A histidine on a helix of the target, a DUF2513 domain-containing protein from Cyanobacteriota, sits where loops from both chains of an antibody Fv meet. Around it lie many acidic side chains, a lysine and several hydrophobic residues.

The target sequence: MQLNRNIVQQVLEIAAEQGEAGFEEKDIAHLFGDEYDLVFHLDYLHEKGFITGEFTPGAYAAFAILPEPIHFIRGKITAEGQQYLQGLQQSSEVAMES

The starting Fv: VH: EVQLVQSGAEVKKPGSSVKVSCKASGGNLRGSIFSWVRQAPGQGLEWMGVIVPITDTTNYAQKFQGRVTITADESTSTAYMELSSLRSEDTAVYYCARGRQSDSGMHYWGQGTLVTVSS VL: NFMLTQPHSVSESPGKTVTISCTRSSGSIGRLIVQWYQQRPGSAPTTVIYENDKRPSGVPDRFSGSIDSSSNSASLTISGLKTEDEADYYCQSIDFFKLIFVFGGGTKLTVL

Modelled complex:
Amino acid sequence: MQLNRNIVQQVLEIAAEQGEAGFEEKDIAHLFGDEYDLVFHLDYLHEKGFITGEFTPGAYAAFAILPEPIHFIRGKITAEGQQYLQGLQQSSEVAMES
Amino acid sequence: EVQLVQSGAEVKKPGSSVKVSCKASGGNLRGSIFSWVRQAPGQGLEWMGVIVPITDTTNYAQKFQGRVTITADESTSTAYMELSSLRSEDTAVYYCARGRQSDSGMHYWGQGTLVTVSS
Amino acid sequence: NFMLTQPHSVSESPGKTVTISCTRSSGSIGRLIVQWYQQRPGSAPTTVIYENDKRPSGVPDRFSGSIDSSSNSASLTISGLKTEDEADYYCQSIDFFKLIFVFGGGTKLTVL
């Protein structure tokens, strides 16, 4: 799996829209091909400090052969995540906002 | 207090297209999902497609792929469904439904739009 | 994808309890989040249950939802049946990765 920067921005946009209510797997699942790709991206965002995150081991044996068979449960965007999102939006939309 | 108001009934000829509007009041359009569901006379609910405005993502039921286009206009808080190459079996009531991504429920339904396709 | 199968019709007397099933064809019902809609003749659907067992504001507590892993089904239970409960009922779920909505075929509830 490789990190997709456009998906990172879209996850953070959803997270920012949800704000203090937080977001769940179902809110972002449509951005990913499968749960493994989802967890890969959310783990990256969590490790970078852009989201808080609750993860738990998966309930299904199909993930038992993976190094870390976990599920993303819920999270919230952090202040660092908000700043990172703003930077992404400015670099892609500066000419459109003036 | 969210309301969904759909455009009025339409009578169409086979081979033409119809575009149904669904204007939302209240709530944030970007935090919503919009689904289009139709119901032929005496039949069940049939899902046509969905739009997620915040990610500009659409998906359509396979039966309608290539004939349906779903869009949203955030500036007017309006979702649209366009169905092309109409046939008599497309005669149905067309509903828009709105939910939030966060609660999975489609809690708000439009009043429905009757589209009659006849020669 | 999966299908959701409902009985075509159910009937029961006023004051009694009815249960409408919604069975998943492939995969576990426990992986789904199930909604239930009521549709009276000539009206748009309204939500009576979302996220398996939650009621929207204004829906009476005699409507309840449940999941049964052993039968691989969701259920809508209506206790204290009233004649106004006579309607069509649809279960629905979403494949969130594929962004596909799945409706059951609908169940006509007759209150005799």

Every structure and effect described here comes from a computer prediction of the interface, with nothing measured. Numbering runs sequentially along each chain, which makes the histidine His30. Binder residues are marked VH or VL, and unmarked residues belong to the target.

Q: VH Ser104, in CDR-H3, only grazes Lys26. What does S104W do?

A: The design is predicted to bind better, and the edit is carried forward. The tryptophan lies against Lys26, Asp27 and His30 and hydrogen-bonds to Asp27. Its broad ring probably covers surface that serine cannot reach, while offering an NH to the acid.

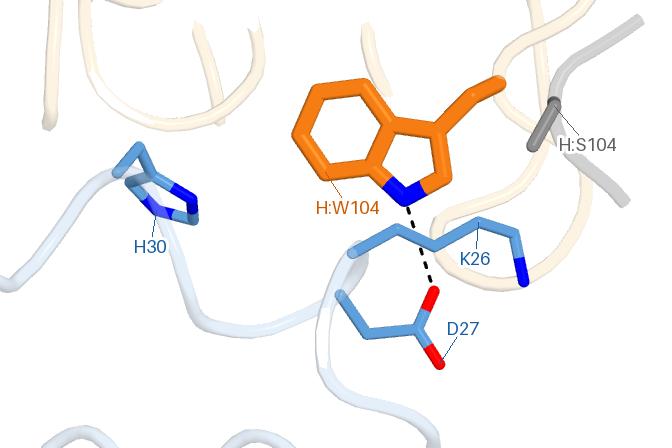
VH S104W, with the old side chain in gray, the new one in orange, and target Lys26, Asp27 and His30 in blue. Dashes in these pictures mark polar contacts in a single prediction; some don't hold up in repeat predictions, and the text doesn't count them.

Q: VL Leu99, in CDR-L3, rests against His30. How does L99N fare?

A: Computed binding goes down sharply, and no reliable pose emerges. Asparagine is close to leucine in size but polar, so it likely makes a poor cover for the histidine ring.

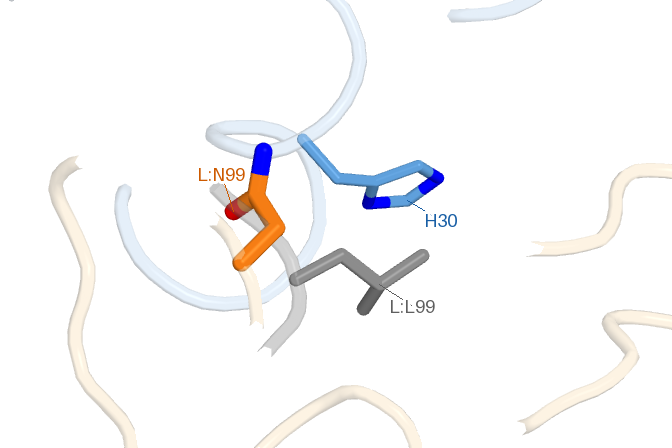
VL L99N beside His30, overlaid on the earlier design's pose.

Q: VH Thr55, in CDR-H2, touches Gln10, Ile14 and Leu31, and its backbone hydrogen-bonds to Gln10. What follows from T55P?

A: This design is expected to be a much weaker binder and cannot be placed with confidence. Proline removes both the hydroxyl and the backbone NH, and its rigid ring may bend the loop away from Gln10.

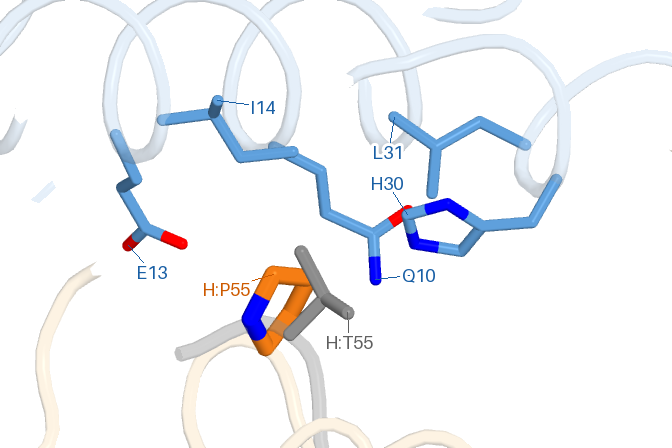
VH T55P on the earlier pose, near Gln10, Ile14, His30 and Leu31.

Q: VH Trp104 covers Lys26, Asp27 and His30 and hydrogen-bonds to Asp27. What happens with W104I?

A: The design is predicted to bind far worse, with no dependable pose. Isoleucine has neither a flat ring nor a side-chain donor, which suggests that hydrophobicity alone is not enough here.

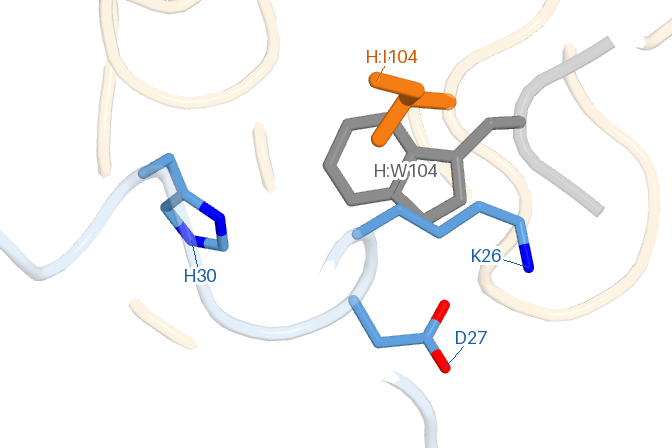
VH W104I with Lys26, Asp27 and His30.

Q: VL Phe97, in CDR-L3, contacts Glu25, Ala29, Phe32, Asp34, Glu35 and Leu38, while VH Trp104 bonds to Asp27. What about VH W104D / VL F97I?

A: Computed binding falls steeply, leaving the pose uncertain. Aspartate could repel Asp27, and isoleucine could underfill the phenylalanine's site, but this design cannot separate the two effects.

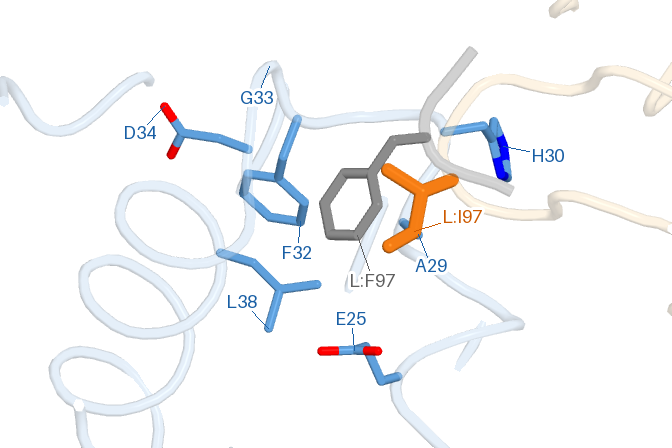
VL F97I on the earlier pose, among Glu25, Ala29, Phe32, Asp34 and Leu38.

Q: VH Gln101, in CDR-H3, hydrogen-bonds to the backbone of Asp27. How does Q101I compare?

A: It is expected to be a stronger binder and becomes the best design so far. Isoleucine gives up that bond and packs against Gln18 and Asp27, while a salt bridge from VL Glu51 in CDR-L2 to Lys26 disappears. Nonpolar contact with the carbon portions of these polar residues seems to outweigh both losses.

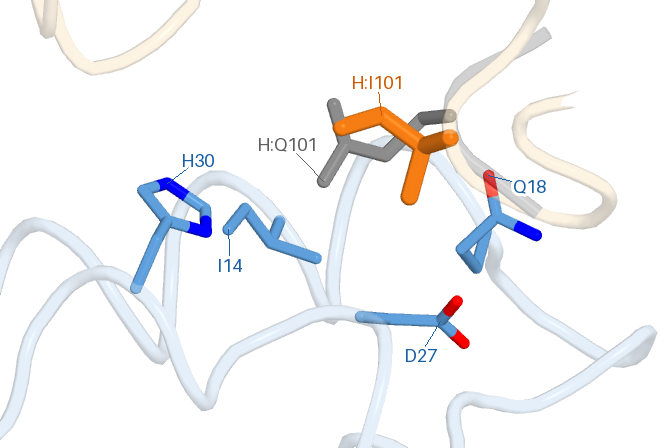
VH Q101I with Ile14, Gln18, Asp27 and His30.

Q: Next door, VH Ser102 makes a backbone hydrogen bond to Lys26. What is the effect of S102I?

A: The design is predicted to bind much worse. The backbone bond survives and isoleucine adds contact with Gln18, so the contacts do not explain the drop. A bulky, branched side chain may strain this part of the loop.

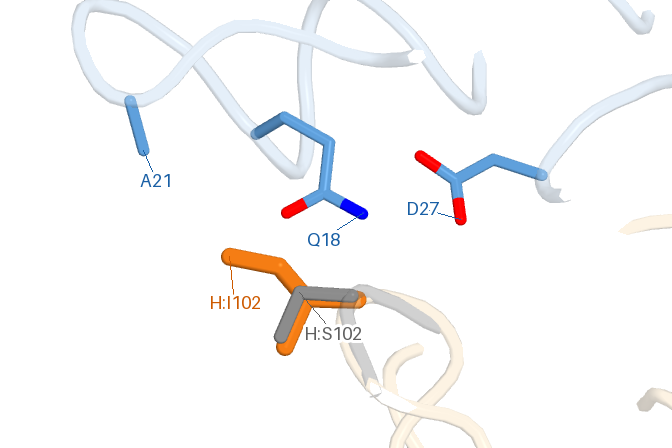
VH S102I with Gln18, Ala21 and Asp27.

Q: VH Thr55 sits against Gln10, Ile14 and Leu31, hydrogen-bonding to Gln10 and His30, and VH Trp104 spans Lys26, Asp27 and His30. What does VH T55L / W104I give?

A: A far weaker binder is expected, with no settled pose. W104I was already very costly alone, so all we learn about leucine at VH 55 is that it does not compensate.

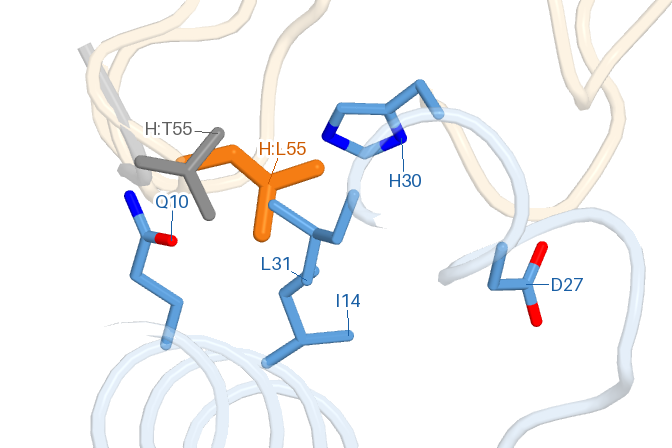
VH T55L overlaid on the earlier pose, by Gln10, Ile14, His30 and Leu31.

Q: The backbone of VH Ser102 bonds to Lys26, and VL Phe97 lies among Ala29, Phe32, Asp34, Glu35 and Leu38. How does VH S102R / VL F97H do?

A: Computed binding goes down a long way, and the placement is unreliable. Arginine may crowd CDR-H3, and histidine is smaller and more polar than phenylalanine. Either edit, or both, could be responsible.

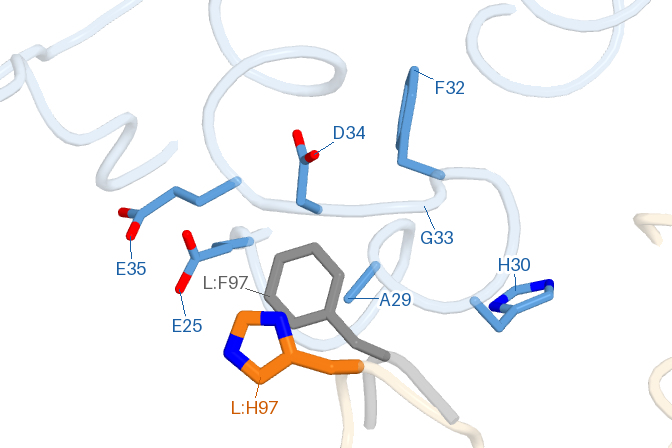
VL F97H on the earlier pose, with Ala29, Phe32, Asp34 and Glu35.

Q: VH Val52, in CDR-H2, just brushes His30. What does V52I change?

A: Computed binding stays about the same, so valine is retained. The extra carbon brings fuller contact with His30, but apparently adds little to a residue that is already well surrounded.

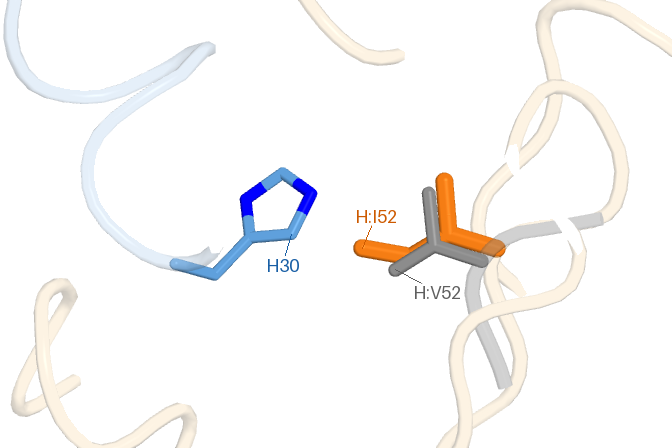
VH V52I next to His30.

Q: VL Phe97 touches the acids Asp34 and Glu35 as well as Ala29, Phe32 and Leu38. What comes of F97K?

A: The design is predicted to bind far worse and has no trustworthy pose. Lysine might pair with the acids, but the result suggests that this site depends more on a ring filling the space between its hydrophobic residues.

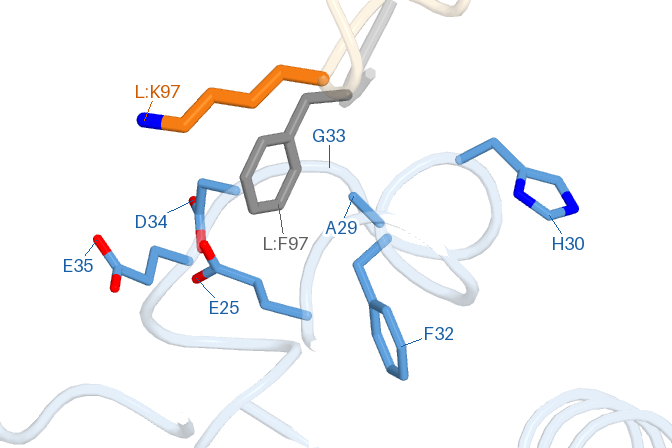
VL F97K placed on the earlier pose, near Ala29, Phe32, Asp34 and Glu35.

Q: VH Ile54, in CDR-H2, leans on Glu13, Ile14 and Glu17, and VH Trp104 on Lys26, Asp27 and His30. What results from VH I54N / W104R?

A: It is expected to be a much weaker binder, and its pose is unresolved. Asparagine may give up nonpolar contact with Ile14, while arginine would bring positive charge close to Lys26 as well as Asp27. Neither edit is tested alone.

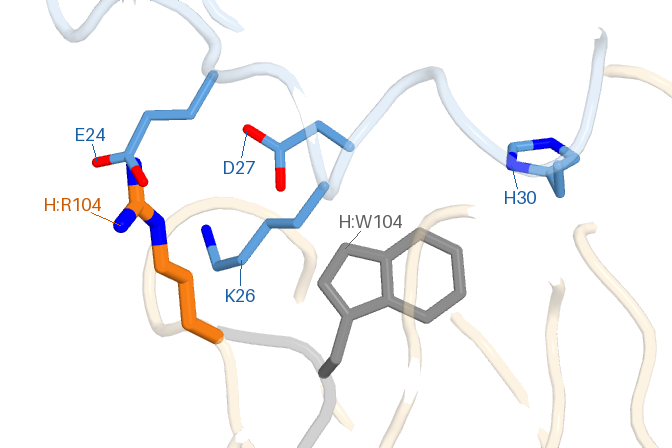
VH W104R on the earlier pose, with Glu24, Lys26, Asp27 and His30.

Q: VH Arg30, in CDR-H1, lightly touches Glu13, Glu17 and Gln89, while VL Phe97 occupies its site beside Phe32, Asp34 and Glu35. How does VH R30H / VL F97E turn out?

A: Computed binding drops heavily, without a clear pose. Glutamate would face acidic neighbours, and losing arginine could reduce attraction to Glu13 and Glu17. The share due to each edit is unknown.

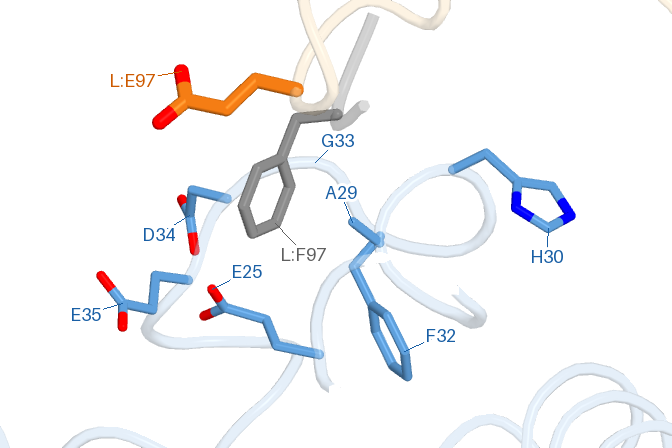
VL F97E overlaid on the earlier pose, by Glu25, Phe32, Asp34 and Glu35.

Q: VL Leu99 still lies against His30. What does L99D do?

A: The design is predicted to bind much worse, and no convincing complex forms. Aspartate and asparagine both roughly keep leucine's branched shape, so its nonpolar character is probably what counts.

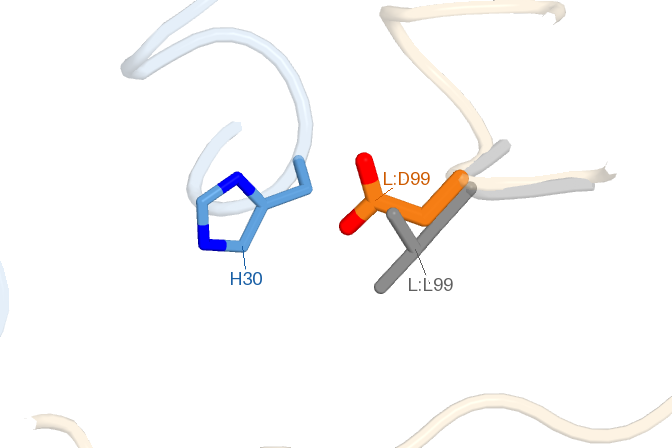
VL L99D on the earlier pose, beside His30.

Q: VH Asn28, in CDR-H1, makes only glancing contact with Glu17 in the best design so far. What happens with N28K?

A: Predicted binding is essentially unchanged, and the edit is not kept. Despite the nearby acid, lysine finds no lasting contact with the target, perhaps because it stays in solvent at the rim of the interface.

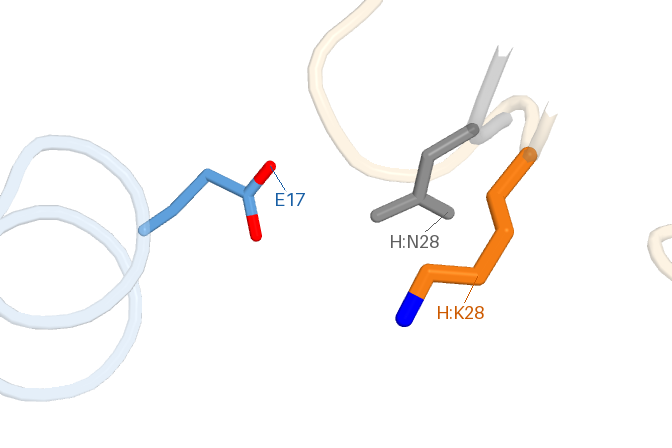
VH N28K with Glu17.

Q: VH Trp104 combines a hydrogen bond to Asp27 with packing across Lys26, Asp27 and His30. How does W104Q fare?

A: Computed binding goes down greatly. Glutamine hydrogen-bonds to the backbone of Lys26 but loses the ring's contacts. Elsewhere, VH Ile101 shifts from Gln18 to Ile14, and VL Glu51 regains its salt bridge to Lys26. These polar links apparently cannot replace the broad aromatic surface.

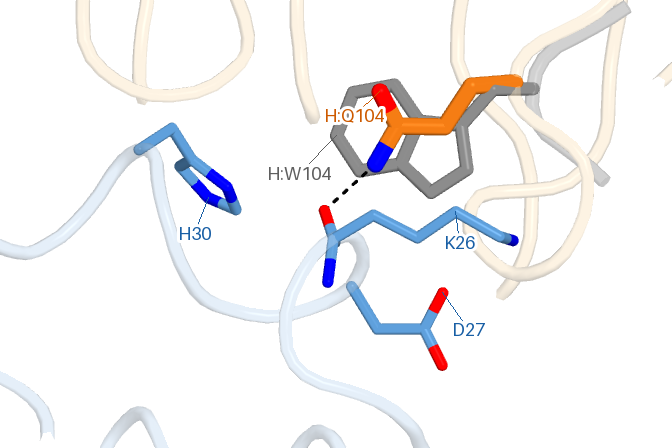
VH W104Q with Lys26, Asp27 and His30.

Q: VH Ile101 contacts Gln18 and Asp27, whereas VL Ile29, in CDR-L1, has no consistent contact with the target. What is the effect of VH I101L / VL I29S?

A: The design is predicted to bind better, and both edits are kept. Leucine touches the same two residues, and VL Ser29 also stays out of steady contact. VH Ser102 gains a hydrogen bond to Gln18 and a backbone bond to Asp27, and the VL Glu51 salt bridge to Lys26 returns. Meanwhile VH Ile54 loses its packing against Glu13, as does VH Trp104 against His30. Leucine's different branching may let CDR-H3 settle more comfortably, but an indirect effect of the VL edit cannot be excluded.

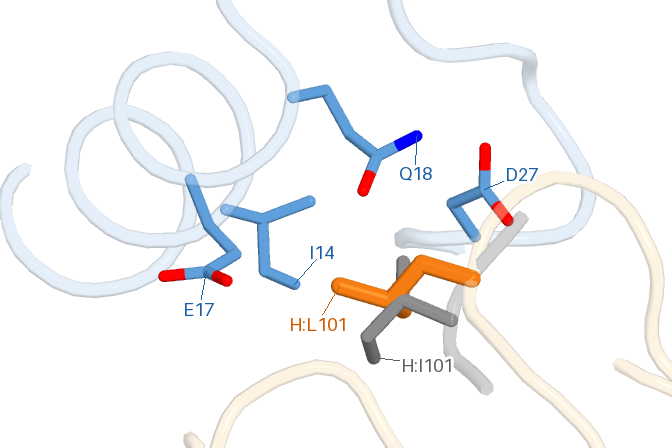
VH I101L with Ile14, Glu17, Gln18 and Asp27.

That last design is the best overall. It differs from the start by VH Q101L / VH S104W / VL I29S, has a confidently modelled interface, and is expected to be a far stronger binder than the starting Fv.

Its sequence: VH: EVQLVQSGAEVKKPGSSVKVSCKASGGNLRGSIFSWVRQAPGQGLEWMGVIVPITDTTNYAQKFQGRVTITADESTSTAYMELSSLRSEDTAVYYCARGRLSDWGMHYWGQGTLVTVSS VL: NFMLTQPHSVSESPGKTVTISCTRSSGSSGRLIVQWYQQRPGSAPTTVIYENDKRPSGVPDRFSGSIDSSSNSASLTISGLKTEDEADYYCQSIDFFKLIFVFGGGTKLTVL

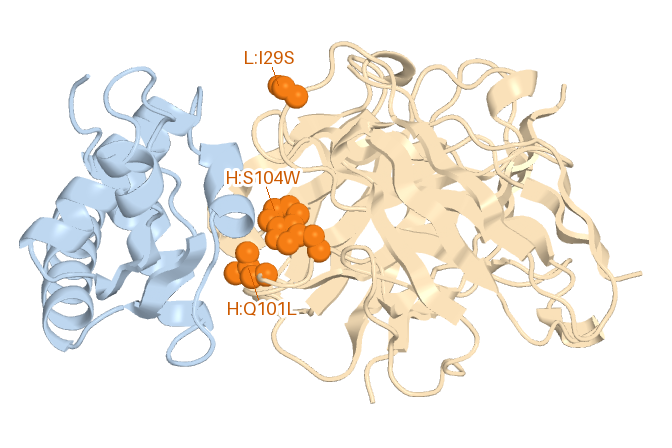
The whole final complex, with the target in pale blue, the binder in pale orange and the side chains that differ from the start as orange spheres.

Against this target, the predictions favor aromatic and aliphatic side chains that fit closely, even though the site is rich in acids. In CDR-H3 they favor tryptophan at VH 104 over Lys26 and Asp27, leucine or isoleucine at VH 101 against Gln18 and Asp27, and a small serine at VH 102. In CDR-L3 they favor phenylalanine at VL 97 among Ala29, Phe32 and Leu38, and a nonpolar leucine at VL 99 on His30. Threonine suits VH 55, where it hydrogen-bonds to Gln10 and His30.

Other contacts support this core in the final model, though none is tested alone. VH Thr57 and VL Phe96 help enclose His30, VH Ile54 covers Ile14, and salt bridges join VH Arg30 to Glu13 and VL Glu51 to Lys26.

The predictions argue against giving up the ring at VH 104 or VL 97, and against a polar residue at VL 99, proline at VH 55 or branched bulk at VH 102. Adding positive charge near an acid brings no computed gain wherever it is tried.